Binder design against an OmpA-like domain

A tyrosine on one of the target's strands, able both to bury its ring and to hydrogen-bond through its hydroxyl, is the most distinctive residue of this site. The target is a bacterial OmpA-like domain-containing protein, and the binder is a 77-residue helical miniprotein. Every structure and outcome here is computed by prediction, and none is measured.

Target sequence: MRKALFLTLSLASLAFAPGAMAAGVAGMAAVSYGEPVLTAVSVSFPDSSTTFRPDASTAELLAEAKGATIIYVSGRTSTLRPSASDEALALRRALSARQYLIARGVSPLKIMVNFASAADFVADNSTPEGRYENQRVDIEVIYVPTY

Starting binder: MEEFLELLREYIEENGLENIEDIYIEVLKITYEMGDPVLALQAIDIVYEYVKDSGNEELLKVIEEHKAYFVRKLMSQ

Co-folded model of the target and the binder:
């Protein structure tokens, strides 16, 4: 039930000590793994749209996502204030991108979706062009090479 | 952060293994939103405790790959 995870999320502000965990898993790091490689793309949406439609060059980059180690998909709006309905819009945009990736063979276990309304603006939100850039999905595709 | 991990254990035990894949994805989502890769690794290890003998080979392979990513990420800091 997601209610308990909701309570877990509210505890998310607590700090954590990074060094102890890294030491605990150092043995796995000795198995032939290379430096992570990040491919990042952004896809804008028309007003109120939730249909993920990457252009051809973005689609080519995403065609290789089947081999990814982990993918983060972040939905965003250009709206002025956070609200539940605008967060639902941001979520639906991210889910549309997720479905696109699954259709191209990406395991659902590798896709992590997040969303926020009226957040993480990348352009001047006071202009139509800037709002178009802000109402988007960002996708981070992470590959960890093996040797 | 002990509280998050304790709540995760309780949640898994309450919901059983039939939802474990959804729980795993949610854990990685939450720890990403927190910006806390150490917590992600700790949470992954907790999920692993419950699934290591479950026969869910796809989840076990994904866990291995994700641990490798987070270890590399932490070692580069």
């Amino acid at each position: 039930m997601r209610k308990a995870l909701f309570l877990t999320l509210s505890l998310a502000s607590l700090a954590f000590a990074p060094g102890a965990m890294a030491a605990g898993v150092a043995g796995m790091a000795a198995v032939s793994y290379g430096e992570p490689v990040l491919t990042a793309v952004s896809v804008s949406f028309p007003d109120s749209s939730t249909t993920f439609r990457p252009d051809a060059s973005t689609a080519e980059l995403l065609a290789e996502a089947k081999g990814a180690t982990i993918i983060y998909v972040s939905g965003r709006t250009s709206t002025l204030r956070p609200s539940a309905s605008d967060e639902a819009l941001a979520l639906r945009r991210a889910l549309s991108a997720r479905q696109y990736l699954i259709a191209r063979g990406v395991s659902p276990l590798k896709i992590m979706v997040n969303f926020a309304s009226a957040a993480d603006f990348v352009a001047d939100n006071s202009t139509p062009e800037g709002r178009y850039e802000n109402q988007r999905v960002d996708i981070e595709v992470i590959y960890v090479p093996t040797y | 952060m002990e509280e998050f991990l304790e709540l995760l254990r309780e949640y898994i035990e309450e919901n059983g293994l039939e939802n474990i894949e959804d729980i795993y994805i949610e854990v990685l989502k939450i720890t990403y939103e927190m910006g806390d890769p150490v917590l992600a690794l700790q949470a992954i290890d907790i999920v692993y405790e419950y699934v290591k003998d479950s026969g869910n080979e796809e989840l076990l392979k994904v866990i291995e790959e994700h641990k490798a990513y987070f270890v590399r990420k932490l070692m580069s800091q």

That tyrosine is target Y72. At the start, the binder's second helix lies along it and target L109, M112, V113 and N114. The fourth helix reaches target Y33, P36, I70 and K110, while binder M1, L5, L39 and Q42 touch target F16. Each mutant is compared with the working design, the best so far. Substitutions always refer to the binder.

1. What do D45T in the third helix and A68L in the fourth do together? Result: The pair is computed to be unfavorable. D45 only grazes target M21, and threonine finds no lasting partner. L68 keeps alanine's contact with target Y33 and adds V144 as the binder shifts. An extra contact does not guarantee improvement, though neither substitution can be blamed individually.

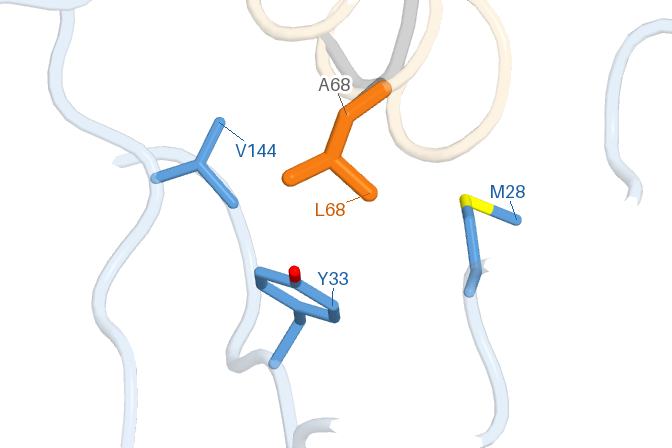
A68L with target M28, Y33 and V144, with the old side chain in gray, the new in orange and target residues in blue. Throughout, dashed lines are the polar contacts of just the one model drawn; a bond that most other predictions lack is treated as absent in the text.

2. How does L39K, in the third helix, fare? Result: The mutant is much less likely to bind, by the model. Leucine rests against target F16, whereas with lysine the binder cannot be placed reliably. A charge may be poorly tolerated in this nonpolar setting.

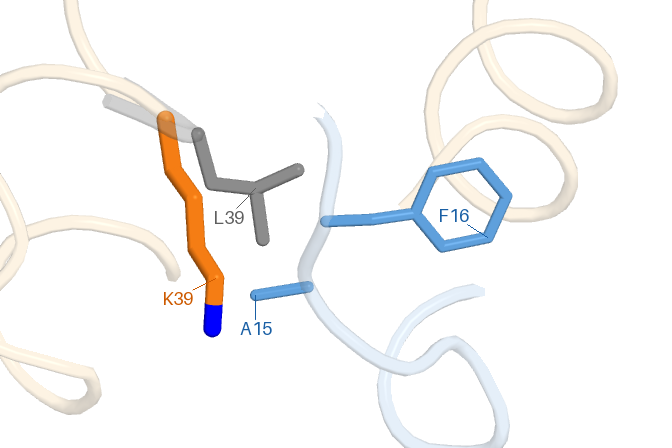
L39K with target A15 and F16.

3. What about V62Q, in the fourth helix? Result: It is predicted to be very harmful. Valine sits against target L109 and K110, and the mutant yields no trustworthy arrangement. A longer, polar glutamine probably suits this spot less than a compact hydrophobic group.

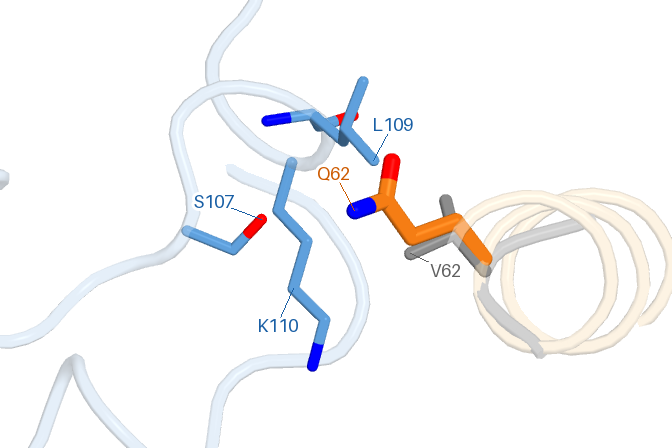
V62Q laid onto the earlier design's pose, with target S107, L109 and K110.

4. Does L7I, in the first helix, matter? Result: It is predicted to be harmless, with no real gain. The binder moves, but neither isomer keeps a contact with the target.

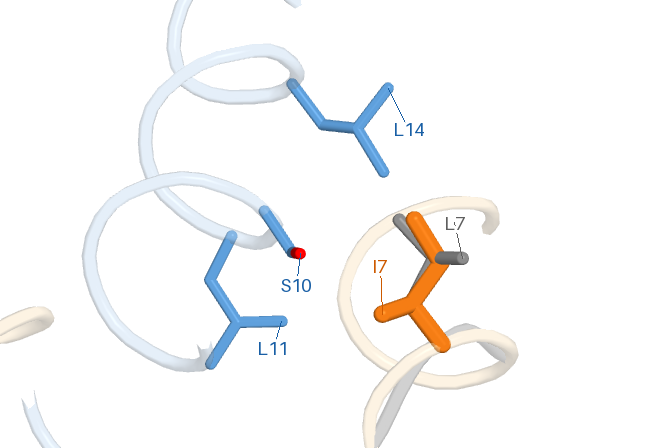
L7I with target S10, L11 and L14, the old binder laid onto the new pose.

5. What happens with E2D in the first helix and A68V in the fourth? Result: This mutant comes out ahead in the prediction and becomes the working design. Neither acid at position 2 engages the target. V68 retains the contact with target Y33, while binder R72 loses its own as the complex adjusts. Valine may fit beside that ring better than alanine or leucine, but both substitutions at 68 come with a companion, so the credit stays unassigned.

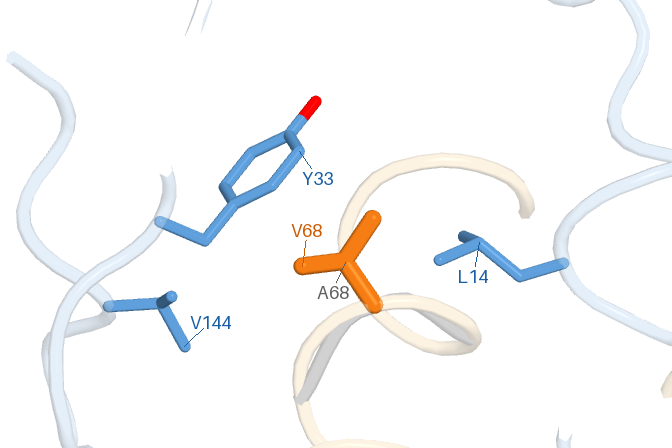
A68V with target L14, Y33 and V144, the old binder laid onto the new pose.

6. What is the effect of Y32I, in the second helix? Result: It is predicted to weaken binding. Y32 lies against target Y72 and hydrogen-bonds to E140, whereas isoleucine touches I70 instead. The repositioned binder gains hydrogen bonds from K29 to the target's V113 backbone and from E33 to target Y72, but these apparently do not compensate.

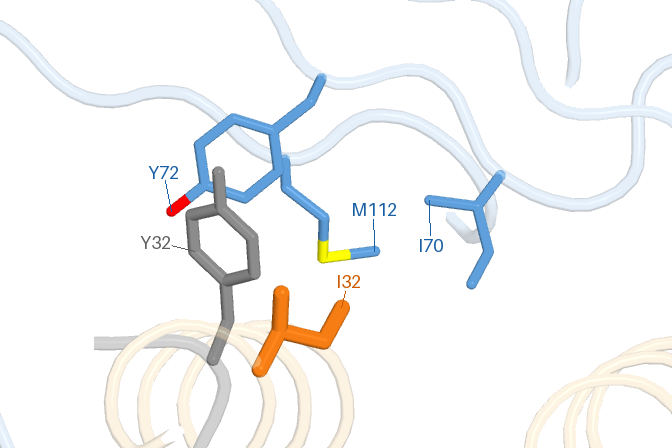
Y32I with target I70, Y72 and M112, the old binder laid onto the new pose.

7. And Y32T at the same position? Result: This mutant comes out behind in the prediction. Threonine touches target Y72 and hydrogen-bonds to it, but the bond to E140 is gone. In the altered placement, binder R72 regains target Y33 and binder I25 loses target M112. Both replacements suggest that tyrosine's ring and far-reaching hydroxyl matter.

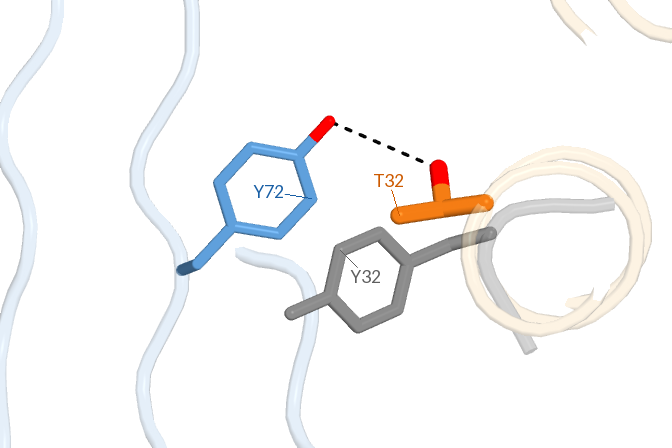
Y32T with target Y72, the old binder laid onto the new pose.

8. What does L41S do in the third helix? Result: It is computed to be about neutral. Although the binder shifts, neither side chain holds on to the target, which may explain why a polar residue is tolerated.

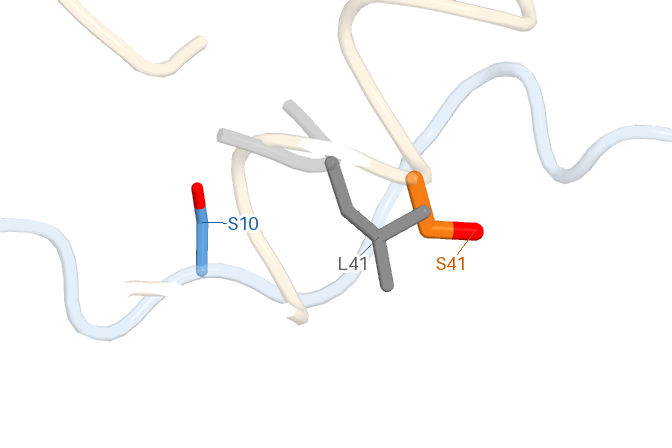
L41S with target S10.

9. How do K29Y in the second helix and K67L in the fourth fare together? Result: They are predicted to weaken binding sharply. Beforehand, K29 leans on target V113 and K67 has no persistent partner. Afterward, the model cannot settle on a complex. A bulky ring might crowd the target strand, but either substitution could be responsible.

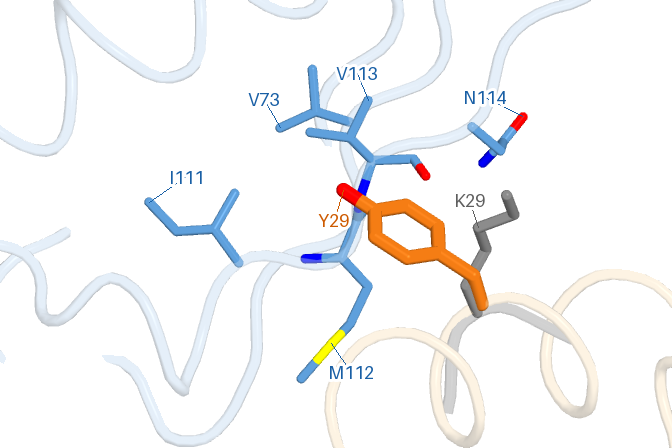
K29Y laid onto the earlier design's pose, with target V73, I111, M112, V113 and N114.

10. What follows from I25V, in the second helix? Result: The substitution is predicted to be helpful and joins the working design. Isoleucine touches target L109 and M112, while valine keeps only L109. The contacts alone do not explain the gain, though one less carbon may let the helix settle more comfortably as it shifts.

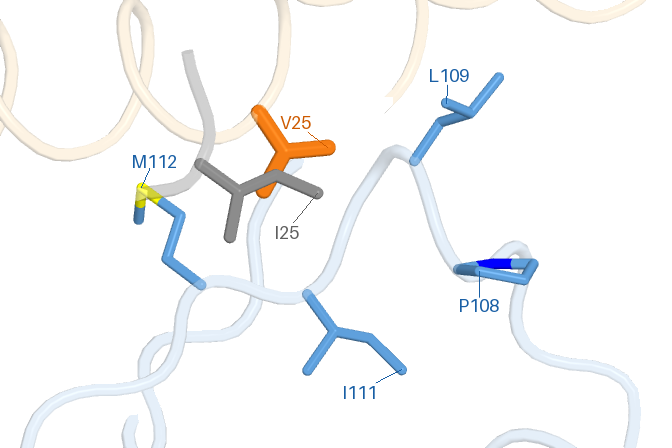
I25V with target P108, L109, I111 and M112.

11. What about M1Y, at the binder's N-terminus? Result: It is computed to be strongly unfavorable. By now M1 has no regular contact with the target. Tyrosine reaches target F16 and the binder moves, perhaps into a poorer overall fit, but the new contact does not itself account for the loss.

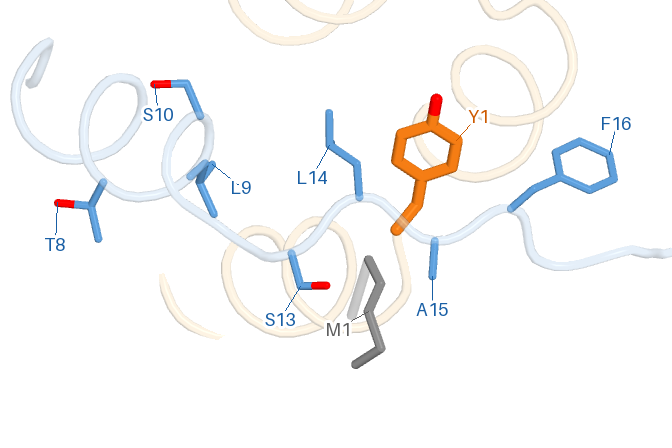
M1Y with target T8, L9, S10, S13, L14, A15 and F16.

12. How does L28V, in the second helix, compare? Result: It is predicted to strengthen binding and is carried into the working design. Both residues touch target M112, and the binder's position changes. As at position 25, one helical turn away, a shorter hydrophobic side chain may seat better on this surface.

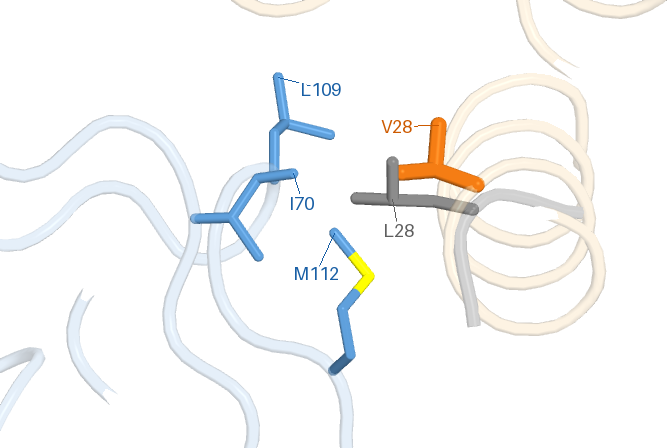
L28V with target I70, L109 and M112.

13. What do L59Y and V71I, both in the fourth helix, do? Result: The mutant falls far behind in the prediction. Y59 keeps leucine's contact with target L109, but I71 loses valine's with target M21. As the binder shifts, its E58 gives up a hydrogen bond to target S107 and a contact with L109. Added bulk may displace the helix, though the two effects cannot be separated.

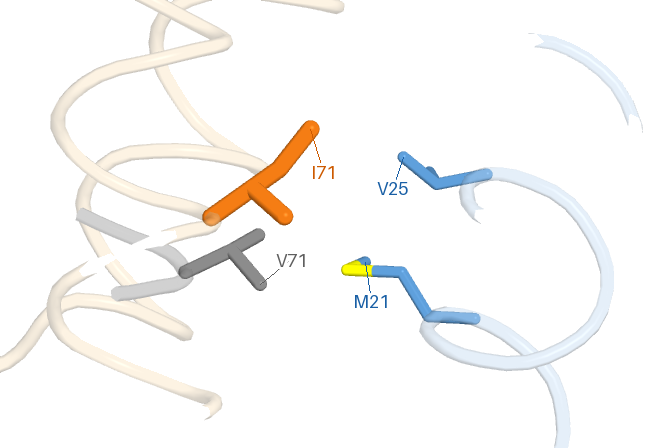
V71I with target M21 and V25.

14. Does V38I, in the third helix, make a difference? Result: The prediction is essentially unchanged. The binder shifts, but position 38 stays out of regular contact with the target, so the extra carbon probably has little to act on.

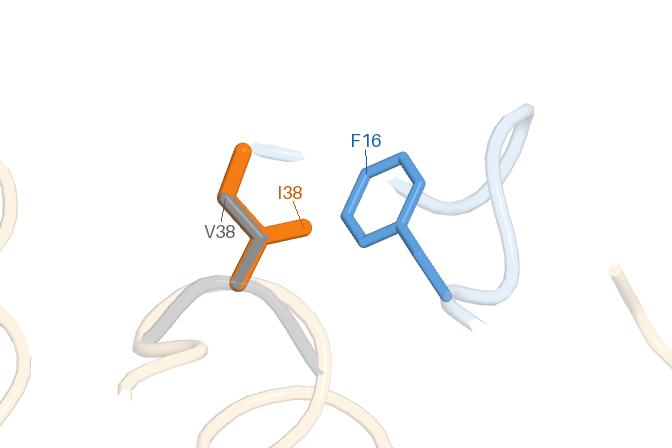
V38I with target F16, the old binder laid onto the new pose.

15. What happens when Y32E in the second helix accompanies L41M in the third? Result: The combination is computed to be highly unfavorable. E32 still touches target Y72 but loses tyrosine's contact with I142 and hydrogen bond to E140, an acid it may repel. In the shifted complex, binder K29 leaves target V113 and N114, and binder E33 loses its bond to Y72. M41 rests on target F16 and M21, where leucine only brushes F16, and binder F4 gains target F6. The other losses at position 32 make Y32E the likelier cause, without proving it.

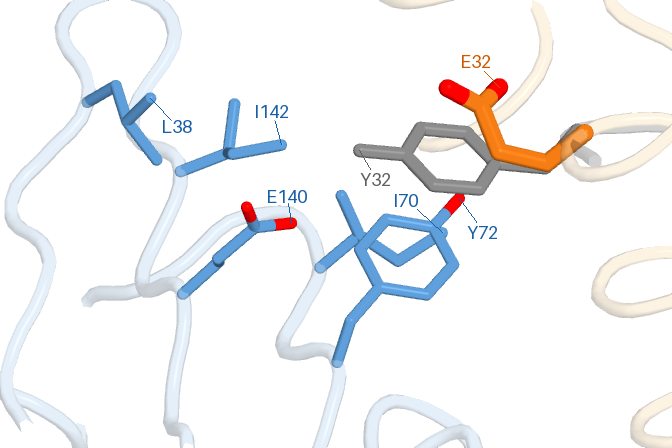
Y32E with target L38, I70, Y72, E140 and I142.

16. What do F4W in the first helix and L39A in the third do? Result: Together they are predicted to be harmless, and the working design stays as it is. The binder moves, but neither position has a lasting target contact before or after. L39 has left target F16 by this stage, so the earlier cost of L39K may reflect either its charge or the earlier arrangement.

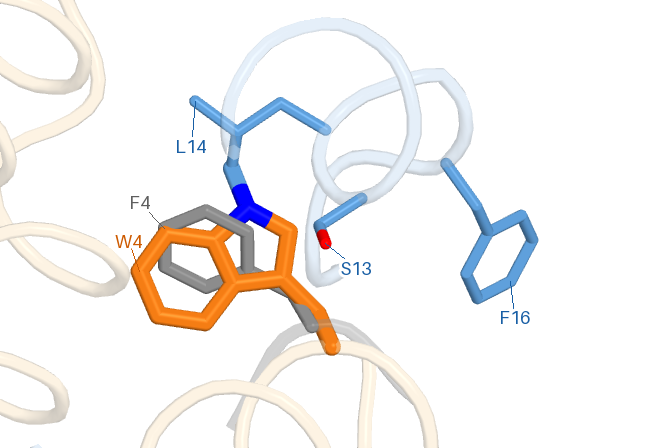
F4W with target S13, L14 and F16, the old binder laid onto the new pose.

The best design is the mutant from trial 12, carrying E2D, I25V, L28V and A68V. It comes out far ahead of the start in the prediction, and its interface is modelled with confidence.

Final binder: MDEFLELLREYIEENGLENIEDIYVEVVKITYEMGDPVLALQAIDIVYEYVKDSGNEELLKVIEEHKVYFVRKLMSQ

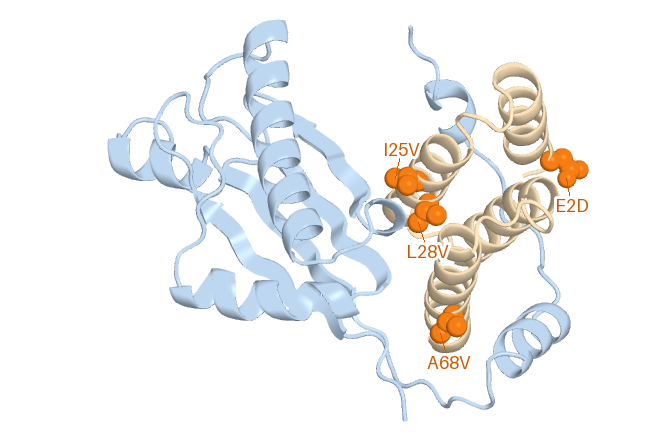
The final complex, with the target in pale blue, the binder in pale orange and side chains that differ from the start as orange spheres.

What does this target want from a binder? The predictions favor an interface carried by the second and fourth helices. On the second, they favor compact valines at 25 and 28 against target L109 and M112, and tyrosine at 32 to meet target Y72 and I142 and hydrogen-bond to E140. Binder K29 and E33 add hydrogen bonds to the target's V113 backbone and Y72.

On the fourth helix, they favor a small hydrophobic residue at 62 against target L109 and K110. With less certainty, they favor valine at 68 by target Y33, leucine at 59 by L109 and valine at 71 by M21. Binder Y69 covers target P36, I70, I142 and V144, while binder E65 and R72 form salt bridges with target K110 and E35, though no mutant tests these three.

The predictions argue against replacing Y32, and against glutamine at 62, lysine at 39 and tyrosine at 1. They also disfavor the pairs K29Y with K67L and L59Y with V71I. Extra contacts with target F16 bring no predicted benefit in these mutants.